Stepwise changes to a minibinder against FliS

The target was the flagellar secretion chaperone FliS from Atribacterota.

Target sequence: MNAYMNVVRSYKQNDIDTSSPLRLVVLLYDGAIRFFQLSEKAYSEGDTGKARMYILRAEKIILELLSSLNFEEGGEIAENLANLYRFIIGHCAEINETKYREIIGANCKILTGLREAWSQLEREPNPE

Starting binder sequence: MSERELEILARIFAAQIGISLETALEMLREIRERRRENPEGFTEEDRERILRKYRRKMRAARRAFRRRYREFMRELGEE

Backbone model:
């Protein structure tokens, strides 16, 4: 663990102690994206065991978000989010040597879009 | 923000955060009103201050997401 990661980890821990659930959701999307990126890196380096480990860690984050959905209050939007999370999870189960980069890219693209939407909600759009 | 956009956001909040739609609407309308009252001076900290009023209603989600994020950070440090 390098000094940069220690500083980042310390700041993030303090931030989450006071963070709203909205900010925490953005951080969880970032976490899942990071694990998918680390998986792709490990795969490109020939460490398939570590690559699989990172897929499973990313999957845990998505499963938490899926399991927390409230369909009674969220209605159709909750169904749509559930479908996106299940799609990501299904891609994790189908990942293989011939489609590894493609599947990671697709999952990260979905998560990035969700993250950006939630980040705009957290920050609020420009006043116009 | 338009009332339609606010309703969509409230349903997203209700879906993912697990608060009632009524609570989500109340929260977002307060944020919109306070921003309208002071558009040049409304900050992210002001928004967070409003959100803290509703923290008890969001306690379960906050606890679960914070726990998951702490686990992520721990796992990231392992490589």
């Amino acid at each position: 663990m390098n000094a940069y990661m220690n500083v980042v980890r310390s700041y993030k821990q303090n931030d989450i102690d006071t963070s709203s659930p909205l900010r925490l959701v953005v951080l969880l999307y970032d976490g899942a994206i990071r694990f998918f990126q680390l998986s792709e890196k490990a795969y490109s380096e020939g460490d398939t065991g570590k690559a699989r480990m990172y897929i499973l860690r990313a999957e845990k984050i998505i499963l938490e978000l899926l399991s927390s959905l409230n369909f009674e209050e969220g209605g159709e939007i909750a169904e749509n989010l559930a479908n996106l999370y299940r799609f990501i999870i299904g891609h994790c189960a189908e990942i293989n040597e011939t489609k590894y980069r493609e599947i990671i890219g697709a999952n990260c693209k979905i998560l990035t879009g969700l993250r950006e939407a939630w980040s705009q909600l957290e920050r609020e759009p420009n006043p116009e | 923000m338009s009332e339609r956009e606010l309703e969509i956001l409230a349903r997203i909040f209700a879906a993912q955060i697990g608060i009632s739609l009524e609570t989500a609407l109340e929260m977002l309308r307060e944020i919109r009103e306070r921003r309208r009252e002071n558009p040049e001076g409304f900050t992210e900290e002001d928004r967070e201050r409003i959100l803290r009023k509703y923290r008890r209603k969001m306690r379960a989600a906050r606890r679960a997401f914070r726990r998951r994020y702490r686990e992520f950070m721990r796992e990231l440090g392992e490589e």

All structures and binding effects described here were predicted by computation, not measured.

In the first round, A15E greatly reduced predicted affinity relative to the starting design. Binder A15, in helix 1, had rested against target A78 and made a backbone hydrogen bond with target N70. The variant could not be placed reliably on the target, perhaps because a long, charged side chain did not fit so close an approach.

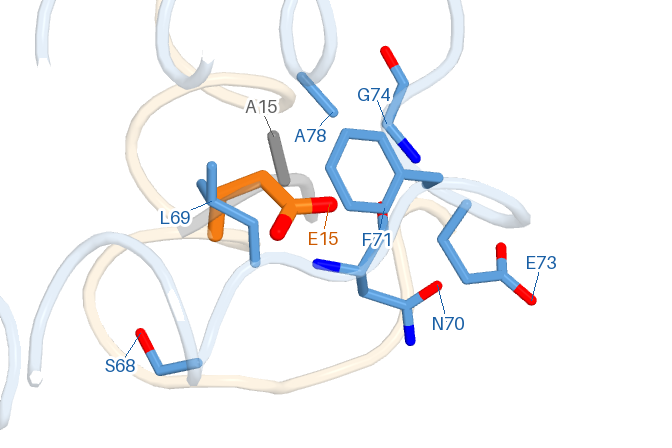
A15E laid onto the earlier pose near target N70, E73 and A78, with the old side chain gray, the new one orange and target residues blue. Dashes in these pictures mark polar contacts in a single prediction; only those that persist from model to model count as bonds in the text.

With R11M/A61V/R62K installed, the binder was predicted to be far inferior. Binder R11 had lain against target I77, while A61 and R62 met target P21, and R62 also hydrogen-bonded to the backbone of target D17. No dependable complex emerged, so the responsible change could not be identified.

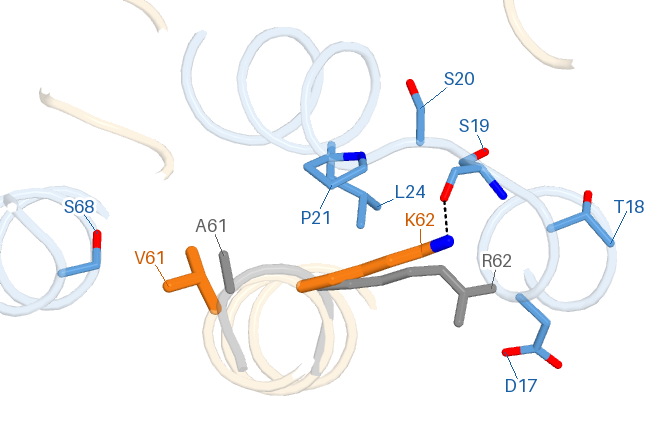
R62K and A61V near target D17, S19 and P21.

The F65L variant's predicted affinity fell below that of the current lead, still the starting design. Binder F65, in helix 3, covered a largely nonpolar target patch of P21, L24, V25, L28, L65 and S68. Leucine kept most of this patch but missed target L65 and S68, suggesting that greasiness alone could not replace the ring's reach.

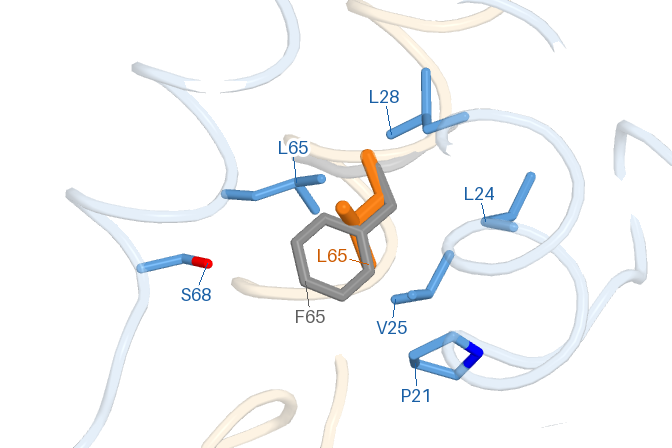
F65L beside target P21, L24, V25, L28, L65 and S68.

The binder carrying Q16Y/A61L/E75R was a much weaker predicted hit and lacked a trustworthy binding mode. Binder Q16 had hydrogen-bonded to target S68, Y85 and the backbone of L65, and E75 had formed a salt bridge with target K60. Replacing the amide, reversing that charge or adding bulk beside target P21 could each have contributed.

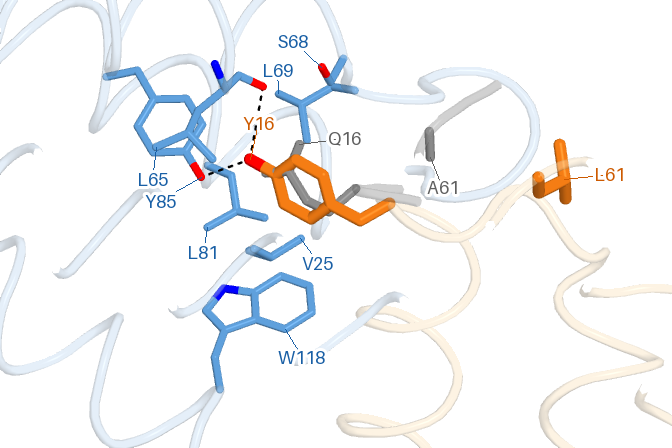
Q16Y and A61L with target L65, S68, Y85 and W118.

The I12M substitution enhanced predicted affinity and was carried forward as the current lead. In helix 1, isoleucine had contacted target I77 and W118, whereas methionine lay against A117 and W118. Its longer, flexible side chain plausibly fitted this nonpolar surface better, even though binder I17 lost contact with target W118.

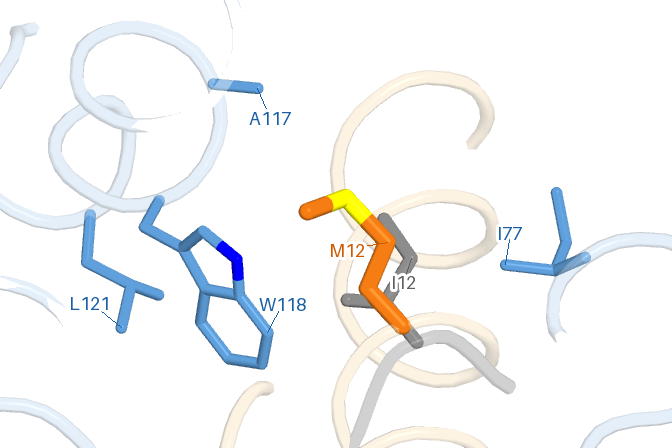
I12M among target I77, A117, W118 and L121.

Adding G18E/E44D/R47E gave a markedly poorer binder in the predictions. In helix 3, the shorter D44 lost the salt bridge to target R23. E47 gave up the arginine's salt bridge to target E122 and its contact with L22, retaining only L121. In the binder loop, E18 found no lasting partner. The lost charge pairs may have mattered, but the effects were not separated.

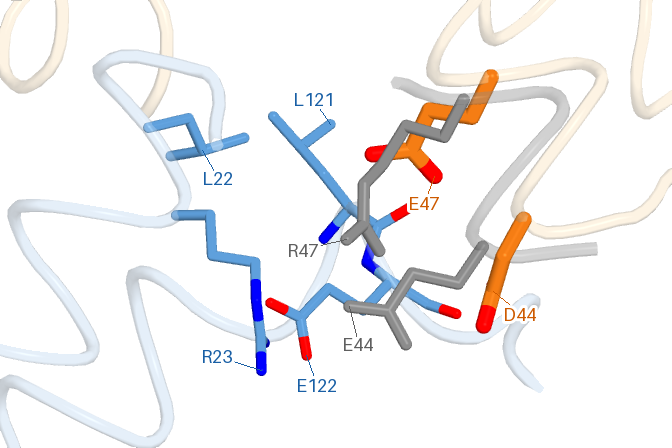
R47E and E44D near target L22, R23, L121 and E122.

Predicted affinity for A61Q/R70E/G77S dropped below the current lead's. Binder Q61 gained a hydrogen bond to the backbone of target S68, and S77 made no consistent contact. Binder R70 had touched target Q13 and I16 and paired with D17, whereas E70 set one negative charge beside another. That repulsion was a plausible, unproven cause.

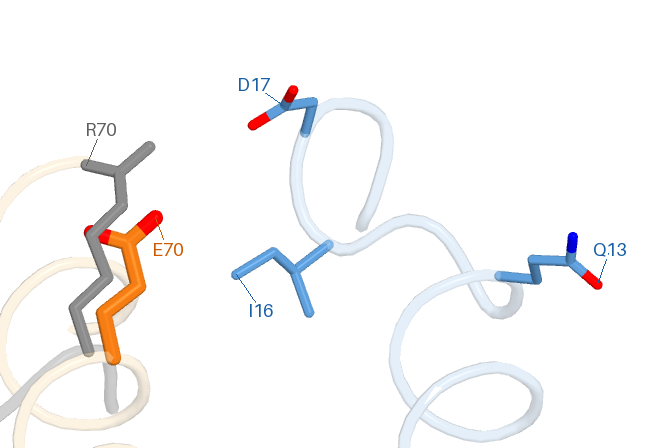
R70E beside target Q13, I16 and D17.

M1W made a weaker predicted hit. At the binder's N-terminus, tryptophan touched target L121 and P125, just as methionine had. Elsewhere, binder Q16 gained contact with target L65 and binder R47 lost target L22. These shifts offered no clear explanation.

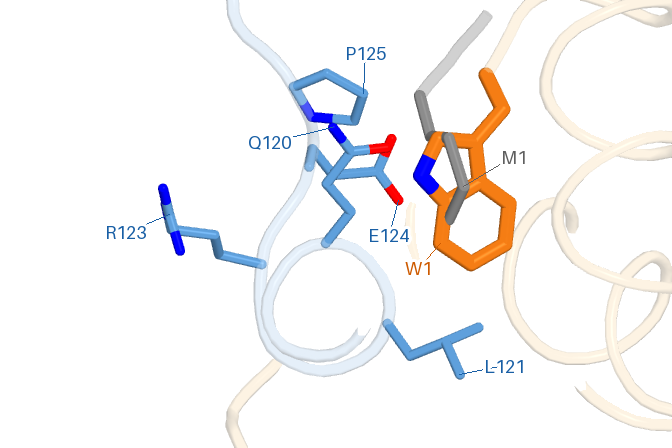
M1W near target L121 and P125.

The R11N/F65H/R68L substitutions sharply lowered predicted affinity. Binder N11 still met target I77, and binder L68 kept the contacts with target L28, I61 and E64. The smaller, more polar H65, however, retained only target L24 and L28 from the phenylalanine's patch. Given the F65L result, this was the likeliest cause.

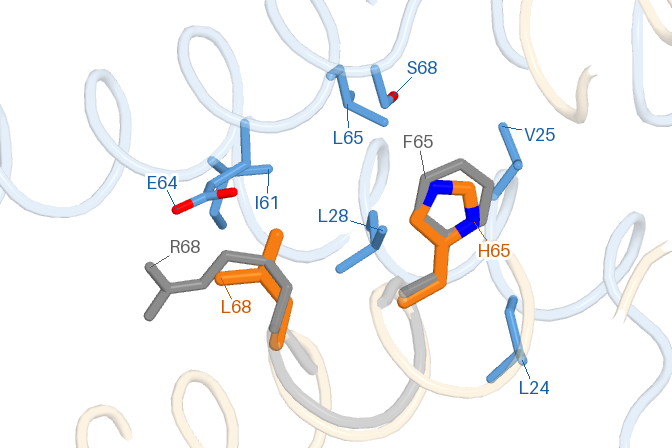
F65H and R68L with target L24, L28, I61 and E64.

With F65A alone, the binder was predicted to be far worse. Alanine reached only target L24, and binder E44 also lost its salt bridge to target R23. Leucine had carried a cost here and alanine a large one, consistent with a site that needed filling by a broad hydrophobic side chain.

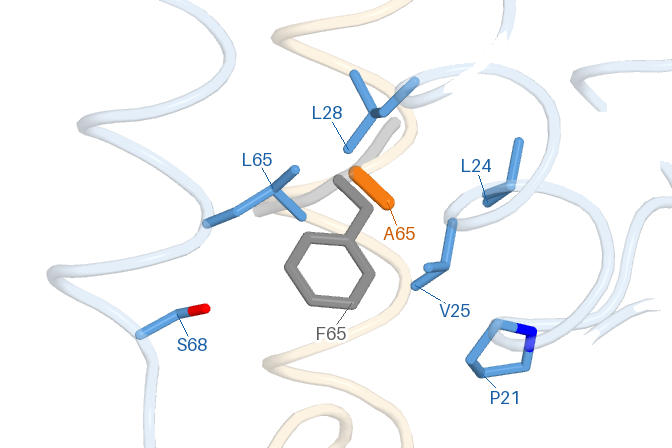
F65A beside target P21, L24, V25, L28, L65 and S68.

The L21R/R62W/Y69E variant's computed affinity sank well below the current lead's. Binder position 21 only grazed target E73, before and after. Binder W62 spread over target S19, S20, P21 and L24 but lost the arginine's hydrogen bonds to the backbone of D17 and S19. Binder Y69 had covered target I16, L27 and L28, while E69 touched only L24. Either loss could have outweighed the new packing.

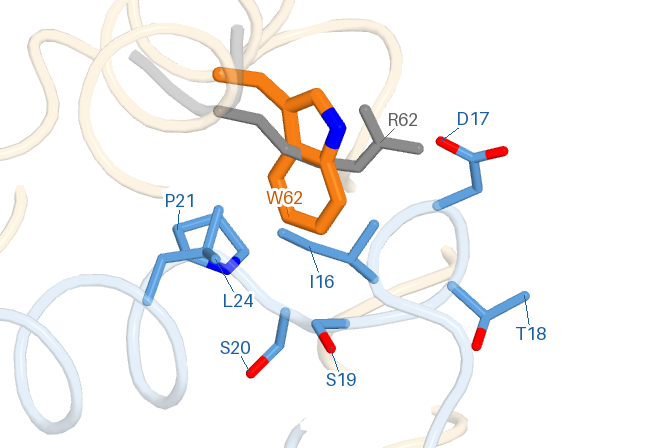
R62W near target D17, S19, S20, P21 and L24.

The binder with E79D was a comparable predicted hit, and the current lead was kept. At the binder's C-terminus, glutamate had hydrogen-bonded to target Y54, while the shorter aspartate only brushed M53, Y54 and R57. A bond at a mobile chain end probably contributed little.

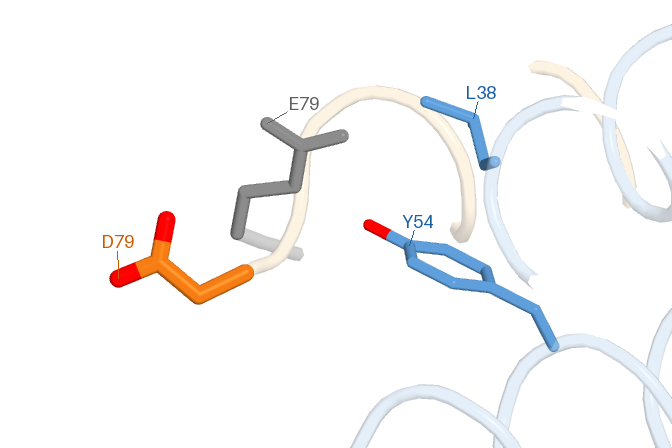
E79D near target L38 and Y54.

The E48H substitution reduced predicted affinity. Binder E48, in helix 3, had hydrogen-bonded to both the side chain and backbone of target S20 and formed a salt bridge with R23. Histidine held no stable contact, and binder E44 lost its own bridge to target R23. A carboxylate appeared well suited to this cluster of hydrogen-bond donors.

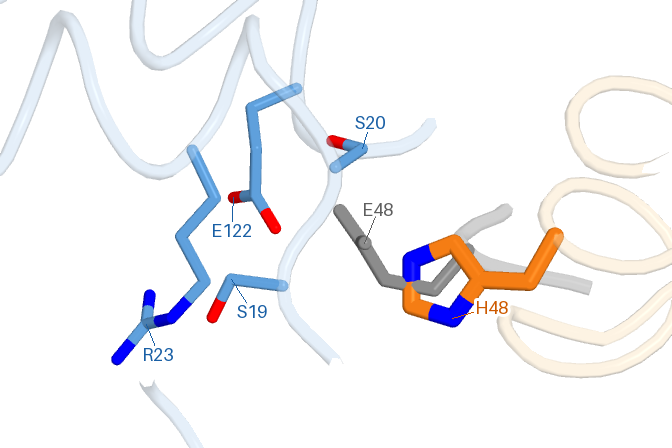
E48H beside target S20, R23 and E122.

With M1Y in place, the binder was predicted to be much inferior. Tyrosine kept the contacts with target L121 and P125 and added a hydrogen bond to the backbone of Q120, but binder R47 lost target L22 and its salt bridge to E122. Both aromatic replacements at position 1 may have disturbed neighboring side chains, although the contacts did not settle this.

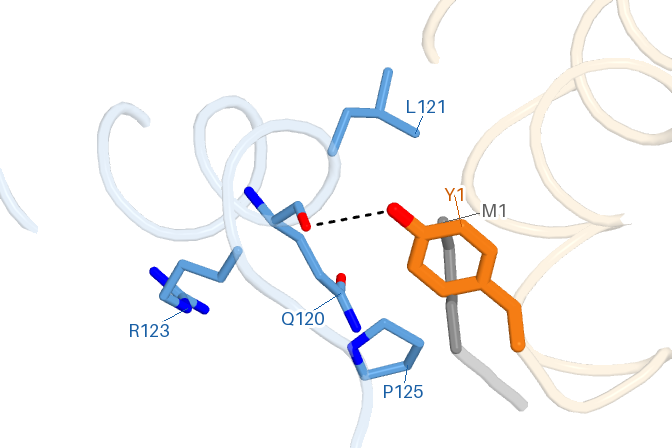
M1Y near target Q120, L121 and P125.

For A61I/R68H/E75D, predicted affinity fell far short of the current lead's. Binder I61 had no regular partner, and H68 gained a hydrogen bond to target E64. Binder D75 paired with target R57 instead of K60 and lost the backbone hydrogen bond to R57. Binder F65 and Y69 also lost target L65 and L28, respectively, hinting that helix 3 sat less snugly.

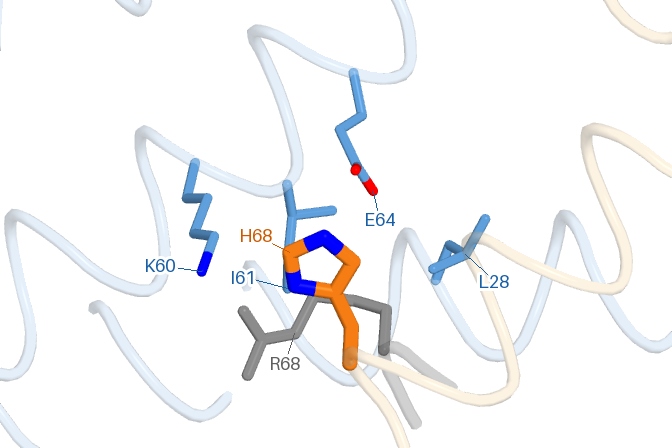
R68H near target L28, K60, I61 and E64, with the old binder laid onto the new pose.

The binder bearing F13I/S20N/R47I was a stronger predicted hit and became the current lead. Binder I13 kept target L22 and W118 but released L121, while I47 kept only L121, shedding both the salt bridge to target E122 and an unfavorable approach to R23. Binder position 20 still just skimmed target E73. Binder I17 gained target L22 and W118, so the smaller side chains may have allowed closer hydrophobic packing, though no change could be credited alone.

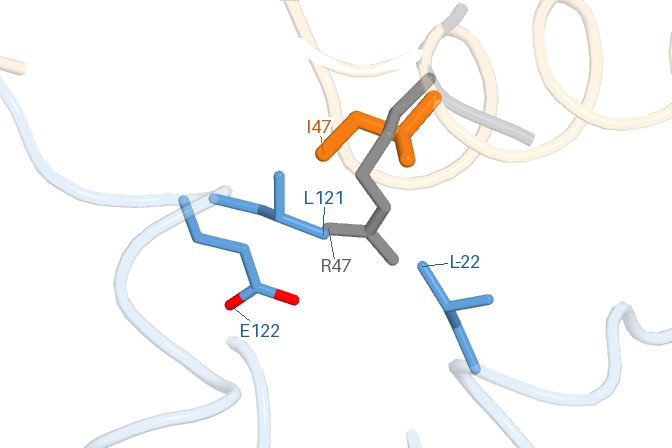
R47I among target L22, L121 and E122.

The A14I/E48K/E75F substitutions severely reduced predicted affinity, leaving no convincing bound arrangement. Binder A14 had sat against target E73, E48 had paired with target R23, and E75 with target K60. Added bulk at 14, a positive charge at 48 and a lost charge at 75 were all reasonable suspects.

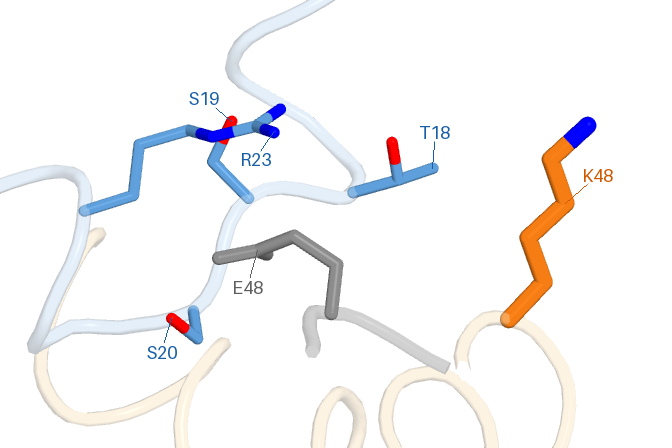
E48K laid onto the earlier pose near target S20 and R23.

With E75Q installed, the binder was expected to bind far less well. Near the end of helix 3, glutamate had rested on target R57, hydrogen-bonded to it through the backbone and formed a salt bridge with K60. Glutamine, similar in size but neutral, sustained none of this. Charge therefore seemed important, and the earlier variant containing aspartate suggested that length might matter too.

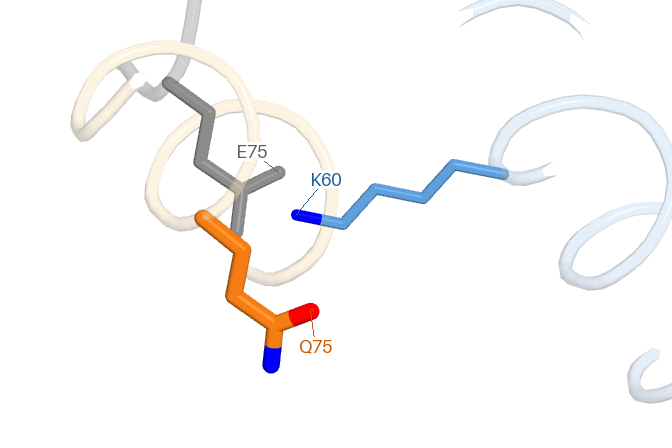
E75Q near target K60, with the old binder laid onto the new pose.

The A14G variant's predicted affinity ended up far beneath the current lead's. Alanine had pressed against target E73, whereas glycine only lightly touched N70, E73 and G74, and distant binder E45 lost a salt bridge to target R23. Removing the methyl group probably cost packing, and glycine may also have loosened helix 1.

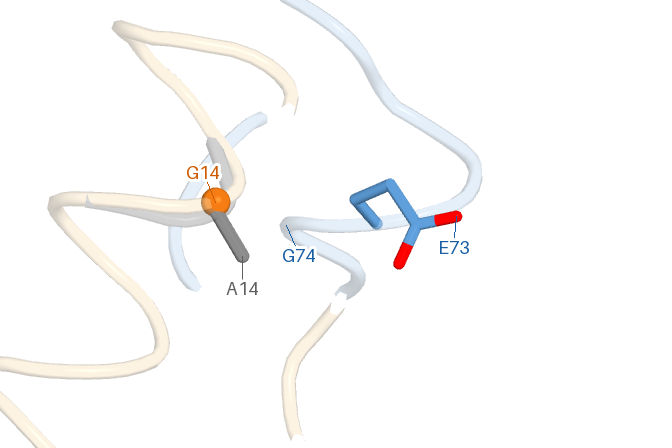
A14G beside target E73 and G74.

The best design overall carried I12M/F13I/S20N/R47I. It had a confidently modelled interface and was predicted to bind far better than the starting design.

Final binder sequence: MSERELEILARMIAAQIGINLETALEMLREIRERRRENPEGFTEEDIERILRKYRRKMRAARRAFRRRYREFMRELGEE

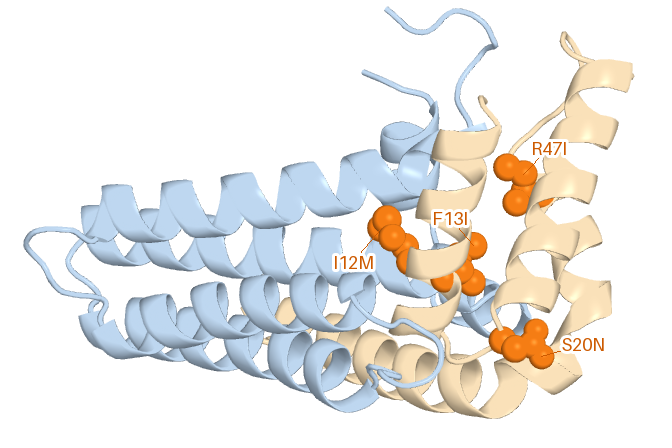
The whole final complex, with the target pale blue, the binder pale orange and side chains that differ from the start as orange spheres.

For this target, the predictions favored hydrophobic packing from both main helices. In binder helix 3, F65 filled the patch around target V25 and L28, with Y69 and F72 extending the nonpolar contact. In helix 1, methionine was preferred to isoleucine at 12, against target A117 and W118. Isoleucines at binder 13 and 47 suited the surface around target L22 and L121, though they were tested only together with S20N.

The predictions also favored keeping alanine at binder 14 and 15, and glutamate at 48 and 75 to meet target R23 and K60. Binder Q16, R62 and R70 supplied hydrogen bonds or a salt bridge that looked worth preserving, but none was changed alone. They disfavored shrinking binder F65, removing the charge at 48 or 75, and placing glycine at 14, glutamate at 15 or an aromatic residue at 1. Larger residues at binder 61 also fared poorly, though always alongside other changes.